# Redesigning a minibinder against MjaVIP

The target is the putative type II restriction enzyme MjaVIP from Methanocaldococcus jannaschii.

Target sequence: MLHFGGFIMEINHISKILEKEREEYIRNKVEEYLKQGFSKDDAVNKANQSWRTYIGHRIQDVIYNLLKKFLKDSGLKVTTDKALNNRNLPEELDKVKRLIAINYGEYLFLPDADVIVYKVENNDIKIIAIISVKNSFRERRFETTYWKLKLKESPVTSHIKVFLATPDKDNEISYKCPNGKPKKMRIILEYELDGIYFLKEDFEETEKAKHFGKIVEDIIEISKKL

Starting binder: SDLEEYAEMFIEFAEYLIRLAEELLEEGRPEFAIEWLKMAVRFLQMALELARKNNLDELAERIEKLIERAKELIERAEKIKES

In silico complex, binder last:
Amino acid sequence: MLHFGGFIMEINHISKILEKEREEYIRNKVEEYLKQGFSKDDAVNKANQSWRTYIGHRIQDVIYNLLKKFLKDSGLKVTTDKALNNRNLPEELDKVKRLIAINYGEYLFLPDADVIVYKVENNDIKIIAIISVKNSFRERRFETTYWKLKLKESPVTSHIKVFLATPDKDNEISYKCPNGKPKKMRIILEYELDGIYFLKEDFEETEKAKHFGKIVEDIIEISKKL
Amino acid sequence: SDLEEYAEMFIEFAEYLIRLAEELLEEGRPEFAIEWLKMAVRFLQMALELARKNNLDELAERIEKLIERAKELIERAEKIKES
Repeated sequence: MLHFGGFIMEINHISKILEKEREEYIRNKVEEYLKQGFSKDDAVNKANQSWRTYIGHRIQDVIYNLLKKFLKDSGLKVTTDKALNNRNLPEELDKVKRLIAINYGEYLFLPDADVIVYKVENNDIKIIAIISVKNSFRERRFETTYWKLKLKESPVTSHIKVFLATPDKDNEISYKCPNGKPKKMRIILEYELDGIYFLKEDFEETEKAKHFGKIVEDIIEISKKL
Repeated sequence: SDLEEYAEMFIEFAEYLIRLAEELLEEGRPEFAIEWLKMAVRFLQMALELARKNNLDELAERIEKLIERAKELIERAEKIKES
């Protein structure tokens, strides 16, 4: 594999590119909100909230397209929670949606799964992994671990790997405490999830904490075992 | 064959990045389009190296044309940025 290291290094640049967009995006949004009559403080807060939504969708789209292109020749298909929420689902996607749904008595809910990887064998669908994409951990810090635990409760979904993909922009899980120990959030996420894949270089690699570019090979390997 | 498959994966992702950059140029955001185009060129260069190592001359020629197109878009975006 001539450029596997080069592939990993390039993927880490995605978050750097997106961060270069931030300042101009926020400036334009603040101006827009001021024109709507919001105070400066409110306009800044709304612009930052708007940026968090924008960057989340952008990272998710890039990850989706990356996985779709790089998993295709391995017989793996990729979809998104957005696609599964459409009213007129093709039969295949309707089956995917049902296979990942969590049962709460009379109600079925989808886990927070930004990107879903599955395969089709003899008209049967097998869900391989779900990937949650988080730019930061200001809110809903452990939502991904909750969904992993819920999926583990059923023998139908217990095989599904749950991954977190993150640039960790604010260094909330990639950096250590001043005493040199991992932060509590990092410890819990790494213990409970099947993997954390960083869209940055500056973190300690472990068996479960890896550069995002390694996710393709890991998913392919997992799929062969199922 | 496996190296050819990897080259095709790099090409397809680079083509996605080029489309993303073209959207950004239409939105009047050439600085960010340039960054995505530079990433696309690097993926295409990785694909080109794989094609050349396997003596896939037709694939290599196709990749070289894509690199030239992406570089032309970078030049165009640079001019828009400076106007």

All structures and binding effects here are predicted by computer rather than measured in a lab.

## Design 1: L20E, M39G

Binder L20 rests against target R58, and binder M39 against target E10, I14 and I17. What happens when they become glutamate and glycine?

Prediction: Binding is sharply reduced in silico, so the starting binder remains the reference, the design to beat. No reliable pose emerges. Glycine probably removes hydrophobic contact and weakens its helix, though either change could be responsible.

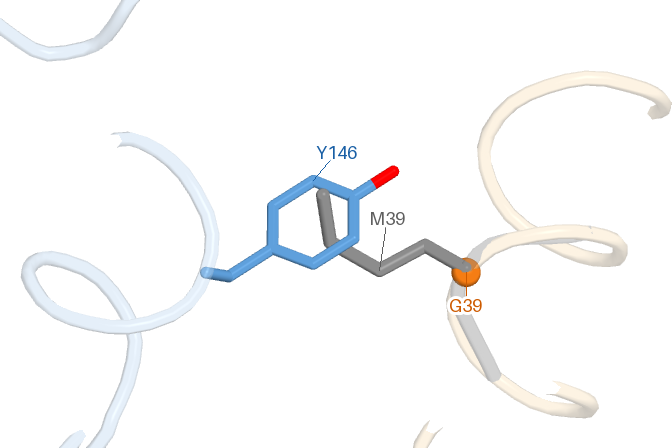
M39G near target Y146, with the old binder laid onto the new pose: old side chain gray, new orange, target blue. In every panel, a dashed line is a polar contact in that particular model; the text goes by what most predictions agree on, which may be fewer bonds.

## Design 2: Y16L, F32Y

Binder Y16 lies against target V62 and N65, while binder F32 meets target K20, E21 and E24. How do leucine at 16 and tyrosine at 32 fare?

Prediction: This design badly underperforms the reference in silico and is dropped. Its placement is too uncertain to interpret. Leucine may cover less surface than the ring it replaces, but neither change is tested alone.

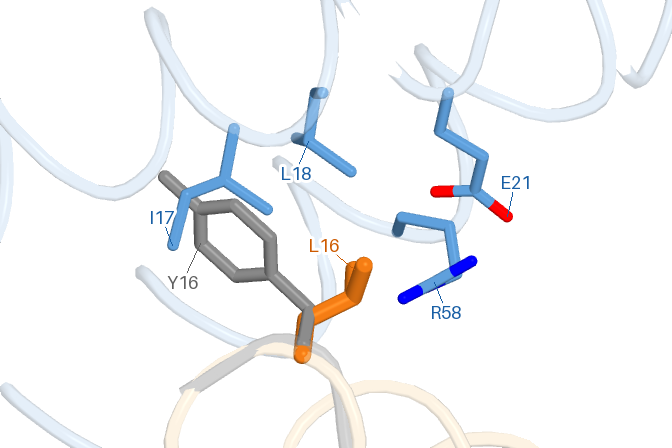
Y16L with target I17, L18, E21 and R58, the old binder overlaid on the new pose.

## Design 3: E5K, Y6R, E31K, M46L

Binder E5 and E31 sit near the target's acidic D73 and E24, respectively. Binder Y6 grazes target M1, and binder M46 touches target G6 and F7. What do three basic residues and a leucine do here?

Prediction: Modelled binding improves, making this the reference. K5 and K31 form salt bridges with target D73 and E24, R6 reaches target L2, and L46 keeps only target G6. Turning repulsion into attraction is a plausible reason, although the changes share the credit.

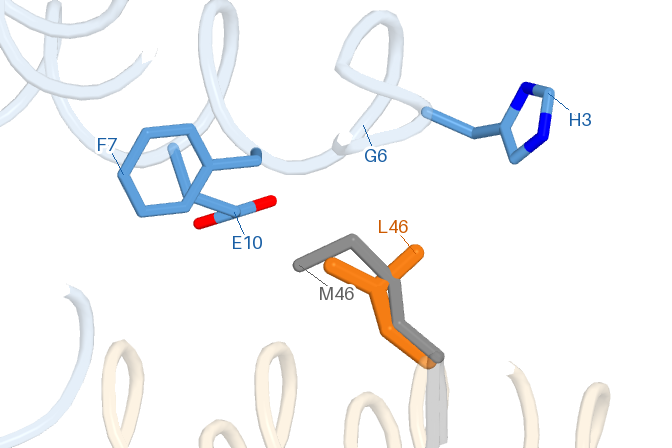
M46L beside target H3, G6, F7 and E10.

## Design 4: F10L, L46E, L50E

Binder F10 contacts target F7 and F70, binder L46 touches target G6, and binder L50 has no consistent partner. What if F10 shrinks and both leucines turn acidic?

Prediction: Computed binding falls steeply, and the reference stands. L10 still meets both target rings, E46 lies against target F7, and E50 stays unpartnered. Placing a charge against a nonpolar ring is probably costly. Binder F32 also loses several contacts.

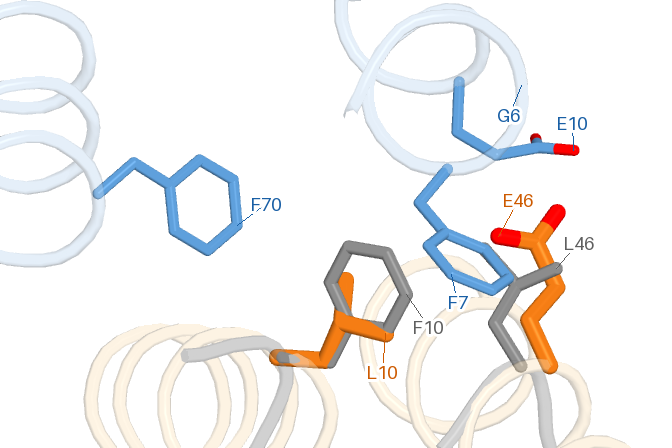
F10L and L46E with target G6, F7, E10 and F70.

## Design 5: M9L, F10L, F43I

Binder M9 touches target F70 and D73, F10 spans target F7 and F70, and F43 meets target F7, E10 and I11. How do branched aliphatic side chains compare?

Prediction: They underperform in silico and are not kept. L9 loses target D73, L10 loses target F70, and I43 loses target I11. Removing both rings likely leaves this hydrophobic patch underfilled.

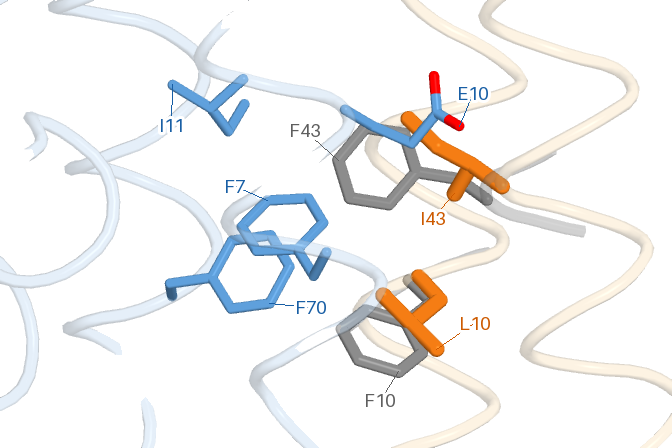
F43I and F10L among target F7, E10, I11 and F70.

## Design 6: F10L, M39F

In the reference, binder M39 lies on target I14 and I17. What does a ring there do, paired with leucine for binder F10 beside target F7 and F70?

Prediction: Computed binding is essentially unchanged, as is the reference. F39 adds target E10 and H13, but L10 loses target F7 and binder E35 leaves target I17. Gains and losses may cancel.

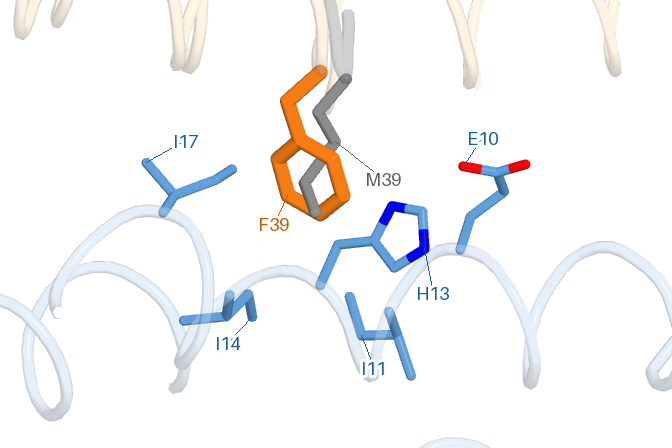
M39F with target E10, I11, H13, I14 and I17.

## Design 7: F10L, Y16F

Binder Y16 hydrogen-bonds to target D61 and also touches target V62 and N65. What if it loses its hydroxyl while binder F10, against target F7 and F70, becomes leucine?

Prediction: The design roughly ties in silico, so the reference stays. Both new residues keep their packing partners, though the hydrogen bond disappears. This suggests that the hydroxyl at 16 and the ring at 10 are dispensable.

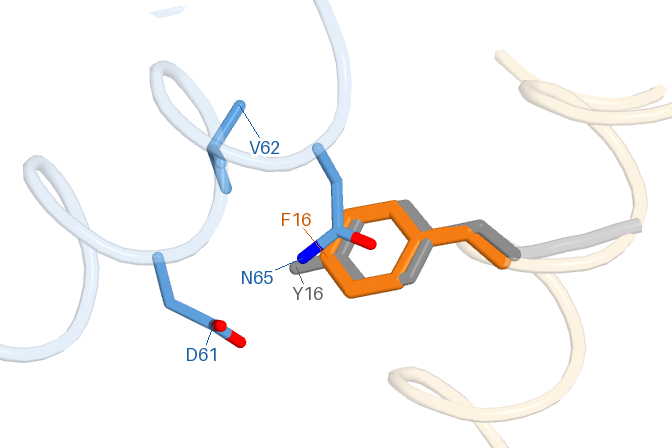
Y16F against target D61, V62 and N65.

## Design 8: K5Y, M9Q, F10L, M39L, L46M

On the binder's first helix, K5 pairs with target D73, M9 touches target F70 and D73, and F10 meets target F7 and F70. On the second, M39 covers target I14 and I17, and L46 touches target G6. What comes of changing them all?

Prediction: A slight improvement in modelled binding makes this the reference. Y5 touches target D73 without a salt bridge, while Q9 hydrogen-bonds to D73 and the backbone of target F70. L10 keeps F70, L39 meets target E10, H13 and I17, and M46 regains target F7. The new hydrogen bonds and restored packing may help, but no change is isolated.

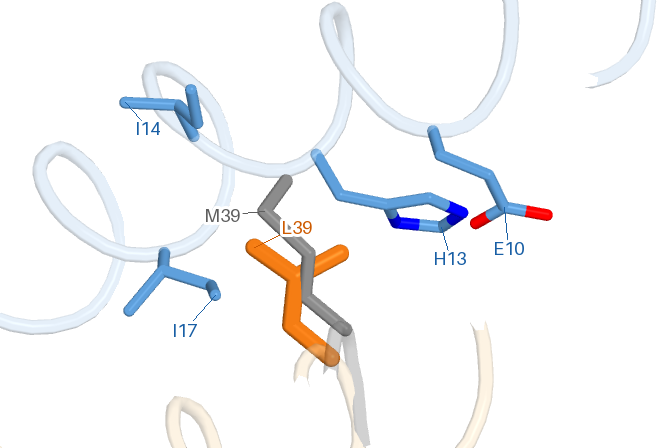
M39L alongside target E10, H13, I14 and I17.

## Design 9: Y5K, Q9K

Binder Y5 leans on target D73, and Q9 hydrogen-bonds to target D73 and F70. How does a pair of lysines compare?

Prediction: Computed binding holds about level, and the reference is retained. K9 trades the hydrogen bonds for a salt bridge with target D73, which K5 hardly reaches. One polar interaction seems to substitute for another.

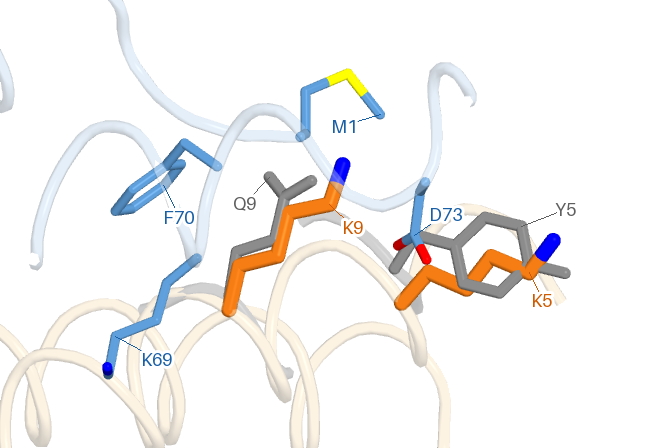
Q9K and Y5K near target M1, K69, F70 and D73.

## Design 10: Y5H

Binder Y5 has only target D73 as a partner. What happens with histidine instead?

Prediction: Histidine outperforms tyrosine in silico, and this design becomes the reference. H5 touches the same aspartate, so the contacts do not explain the gain.

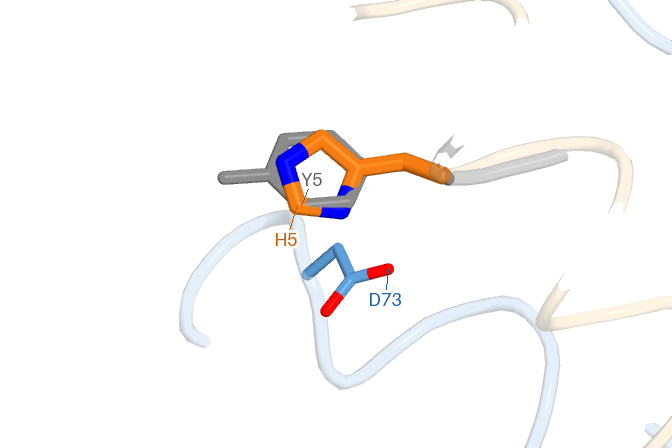
Y5H next to target D73.

## Design 11: H5K, L24Y, F32I

Binder H5 touches target D73, L24 only brushes target E21 and R58, and F32 covers target K20, E21 and E24. What do lysine, tyrosine and isoleucine bring?

Prediction: Modelled binding improves slightly, giving a new reference. Y24 hydrogen-bonds to target E21, Y54 and R58, K5 stays against target D73, and I32 retains only target E21. Tyrosine's reach into this polar cluster may outweigh any cost of the other changes.

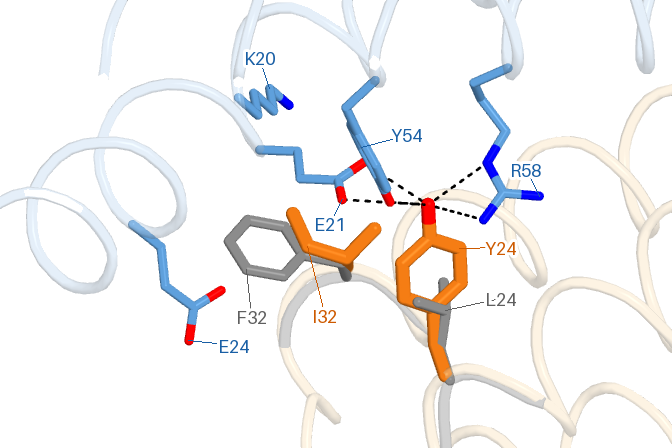
L24Y and F32I with target K20, E21, E24, Y54 and R58.

## Design 12: K38E, E49Q, K53Q

K38, E49 and K53, on the binder's second helix, make no lasting target contact. Does altering their charges matter?

Prediction: Binding barely moves in silico, and the changes are set aside. Q53 grazes target H3, while E38 and Q49 remain unengaged, probably too peripheral to count.

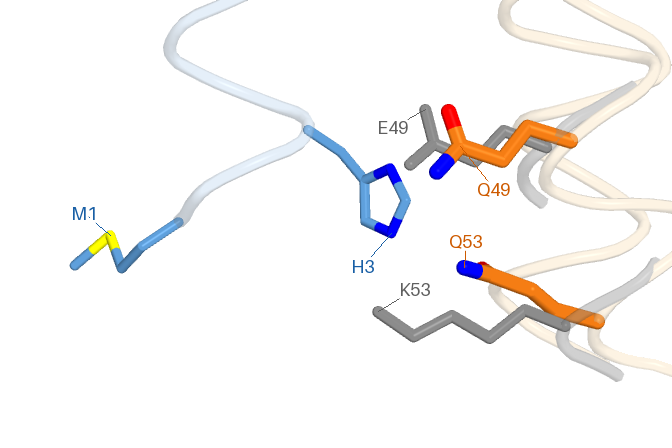
K53Q and E49Q near target M1 and H3.

## Design 13: K38E, K53E

What if binder K38 and K53, both without regular target partners, become glutamates?

Prediction: Computed binding is about the same, leaving the reference in place. E53 only skims target H3 and E38 finds no partner, suggesting that charge matters little here.

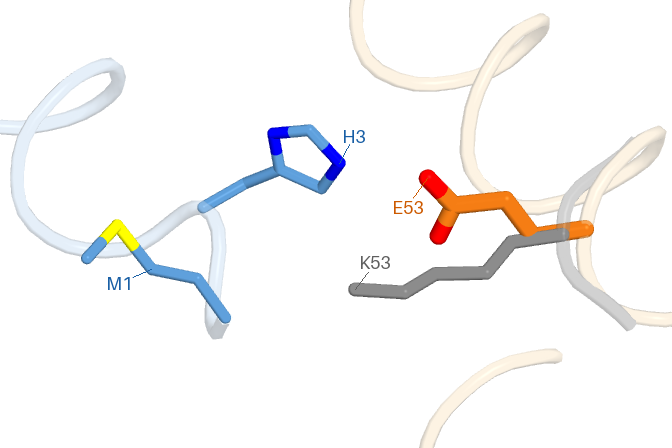
K53E with target M1 and H3.

## Design 14: F13L

Binder F13 sits among target N65, L66 and F70. How does leucine do in its place?

Prediction: Modelled binding is reduced, so phenylalanine stays. L13 keeps target L66 and F70 but misses N65, and binder Y16 loses its hydrogen bond to target D61. Since design 7 tolerates losing that bond, poorer filling by the smaller side chain is the likelier cause.

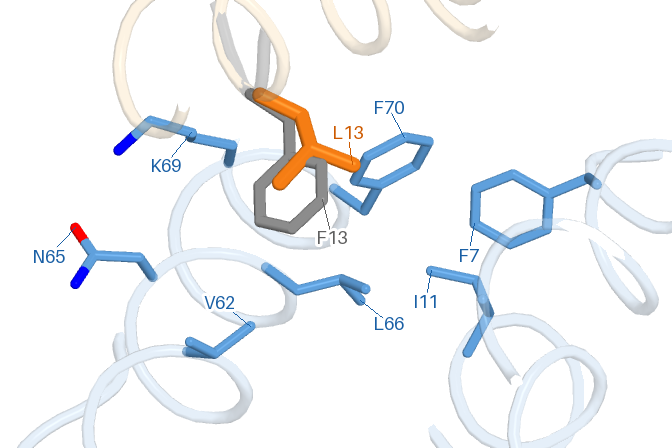
F13L amid target F7, I11, V62, N65, L66, K69 and F70.

## What this target wants from a binder

Design 11 is the best overall and far outperforms the start in silico. It carries E5K, Y6R, M9Q, F10L, L24Y, E31K, F32I and M39L.

Final binder: SDLEKRAEQLIEFAEYLIRLAEEYLEEGRPKIAIEWLKLAVRFLQMALELARKNNLDELAERIEKLIERAKELIERAEKIKES

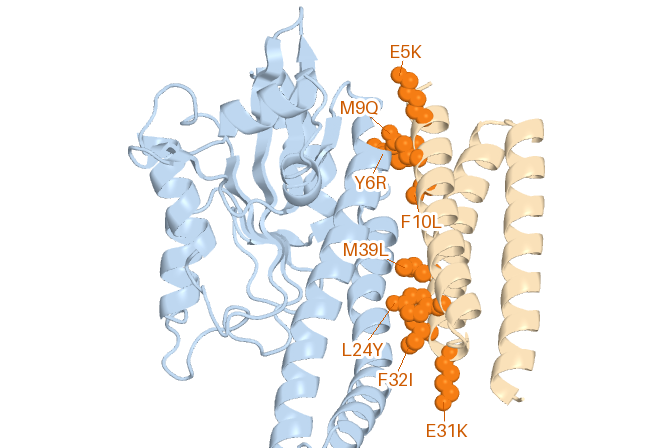
The final complex, with the target pale blue, the binder pale orange and side chains that differ from the start as orange spheres.

The predictions favor a well-filled hydrophobic center: binder F13 against target L66 and F70, F43 and M46 against target F7, and the never-varied W36 against target I14, I17 and L18. Only F13 is tested alone. Binder position 16 appears to suit a ring, position 10 accepts leucine, and position 39 tolerates methionine, leucine or phenylalanine.

Around that center, they favor polar partners: histidine or lysine at binder position 5 and glutamine or lysine at 9 near target D73, tyrosine at 24 for target E21, Y54 and R58, and lysine rather than an acid at 31.

They argue against shrinking F13 and, with less certainty because the changes come in groups, against L20E, M39G, Y16L with F32Y, F43I, and acids at 46 and 50. The charge changes at binder positions 38, 49 and 53 offer no predicted gain.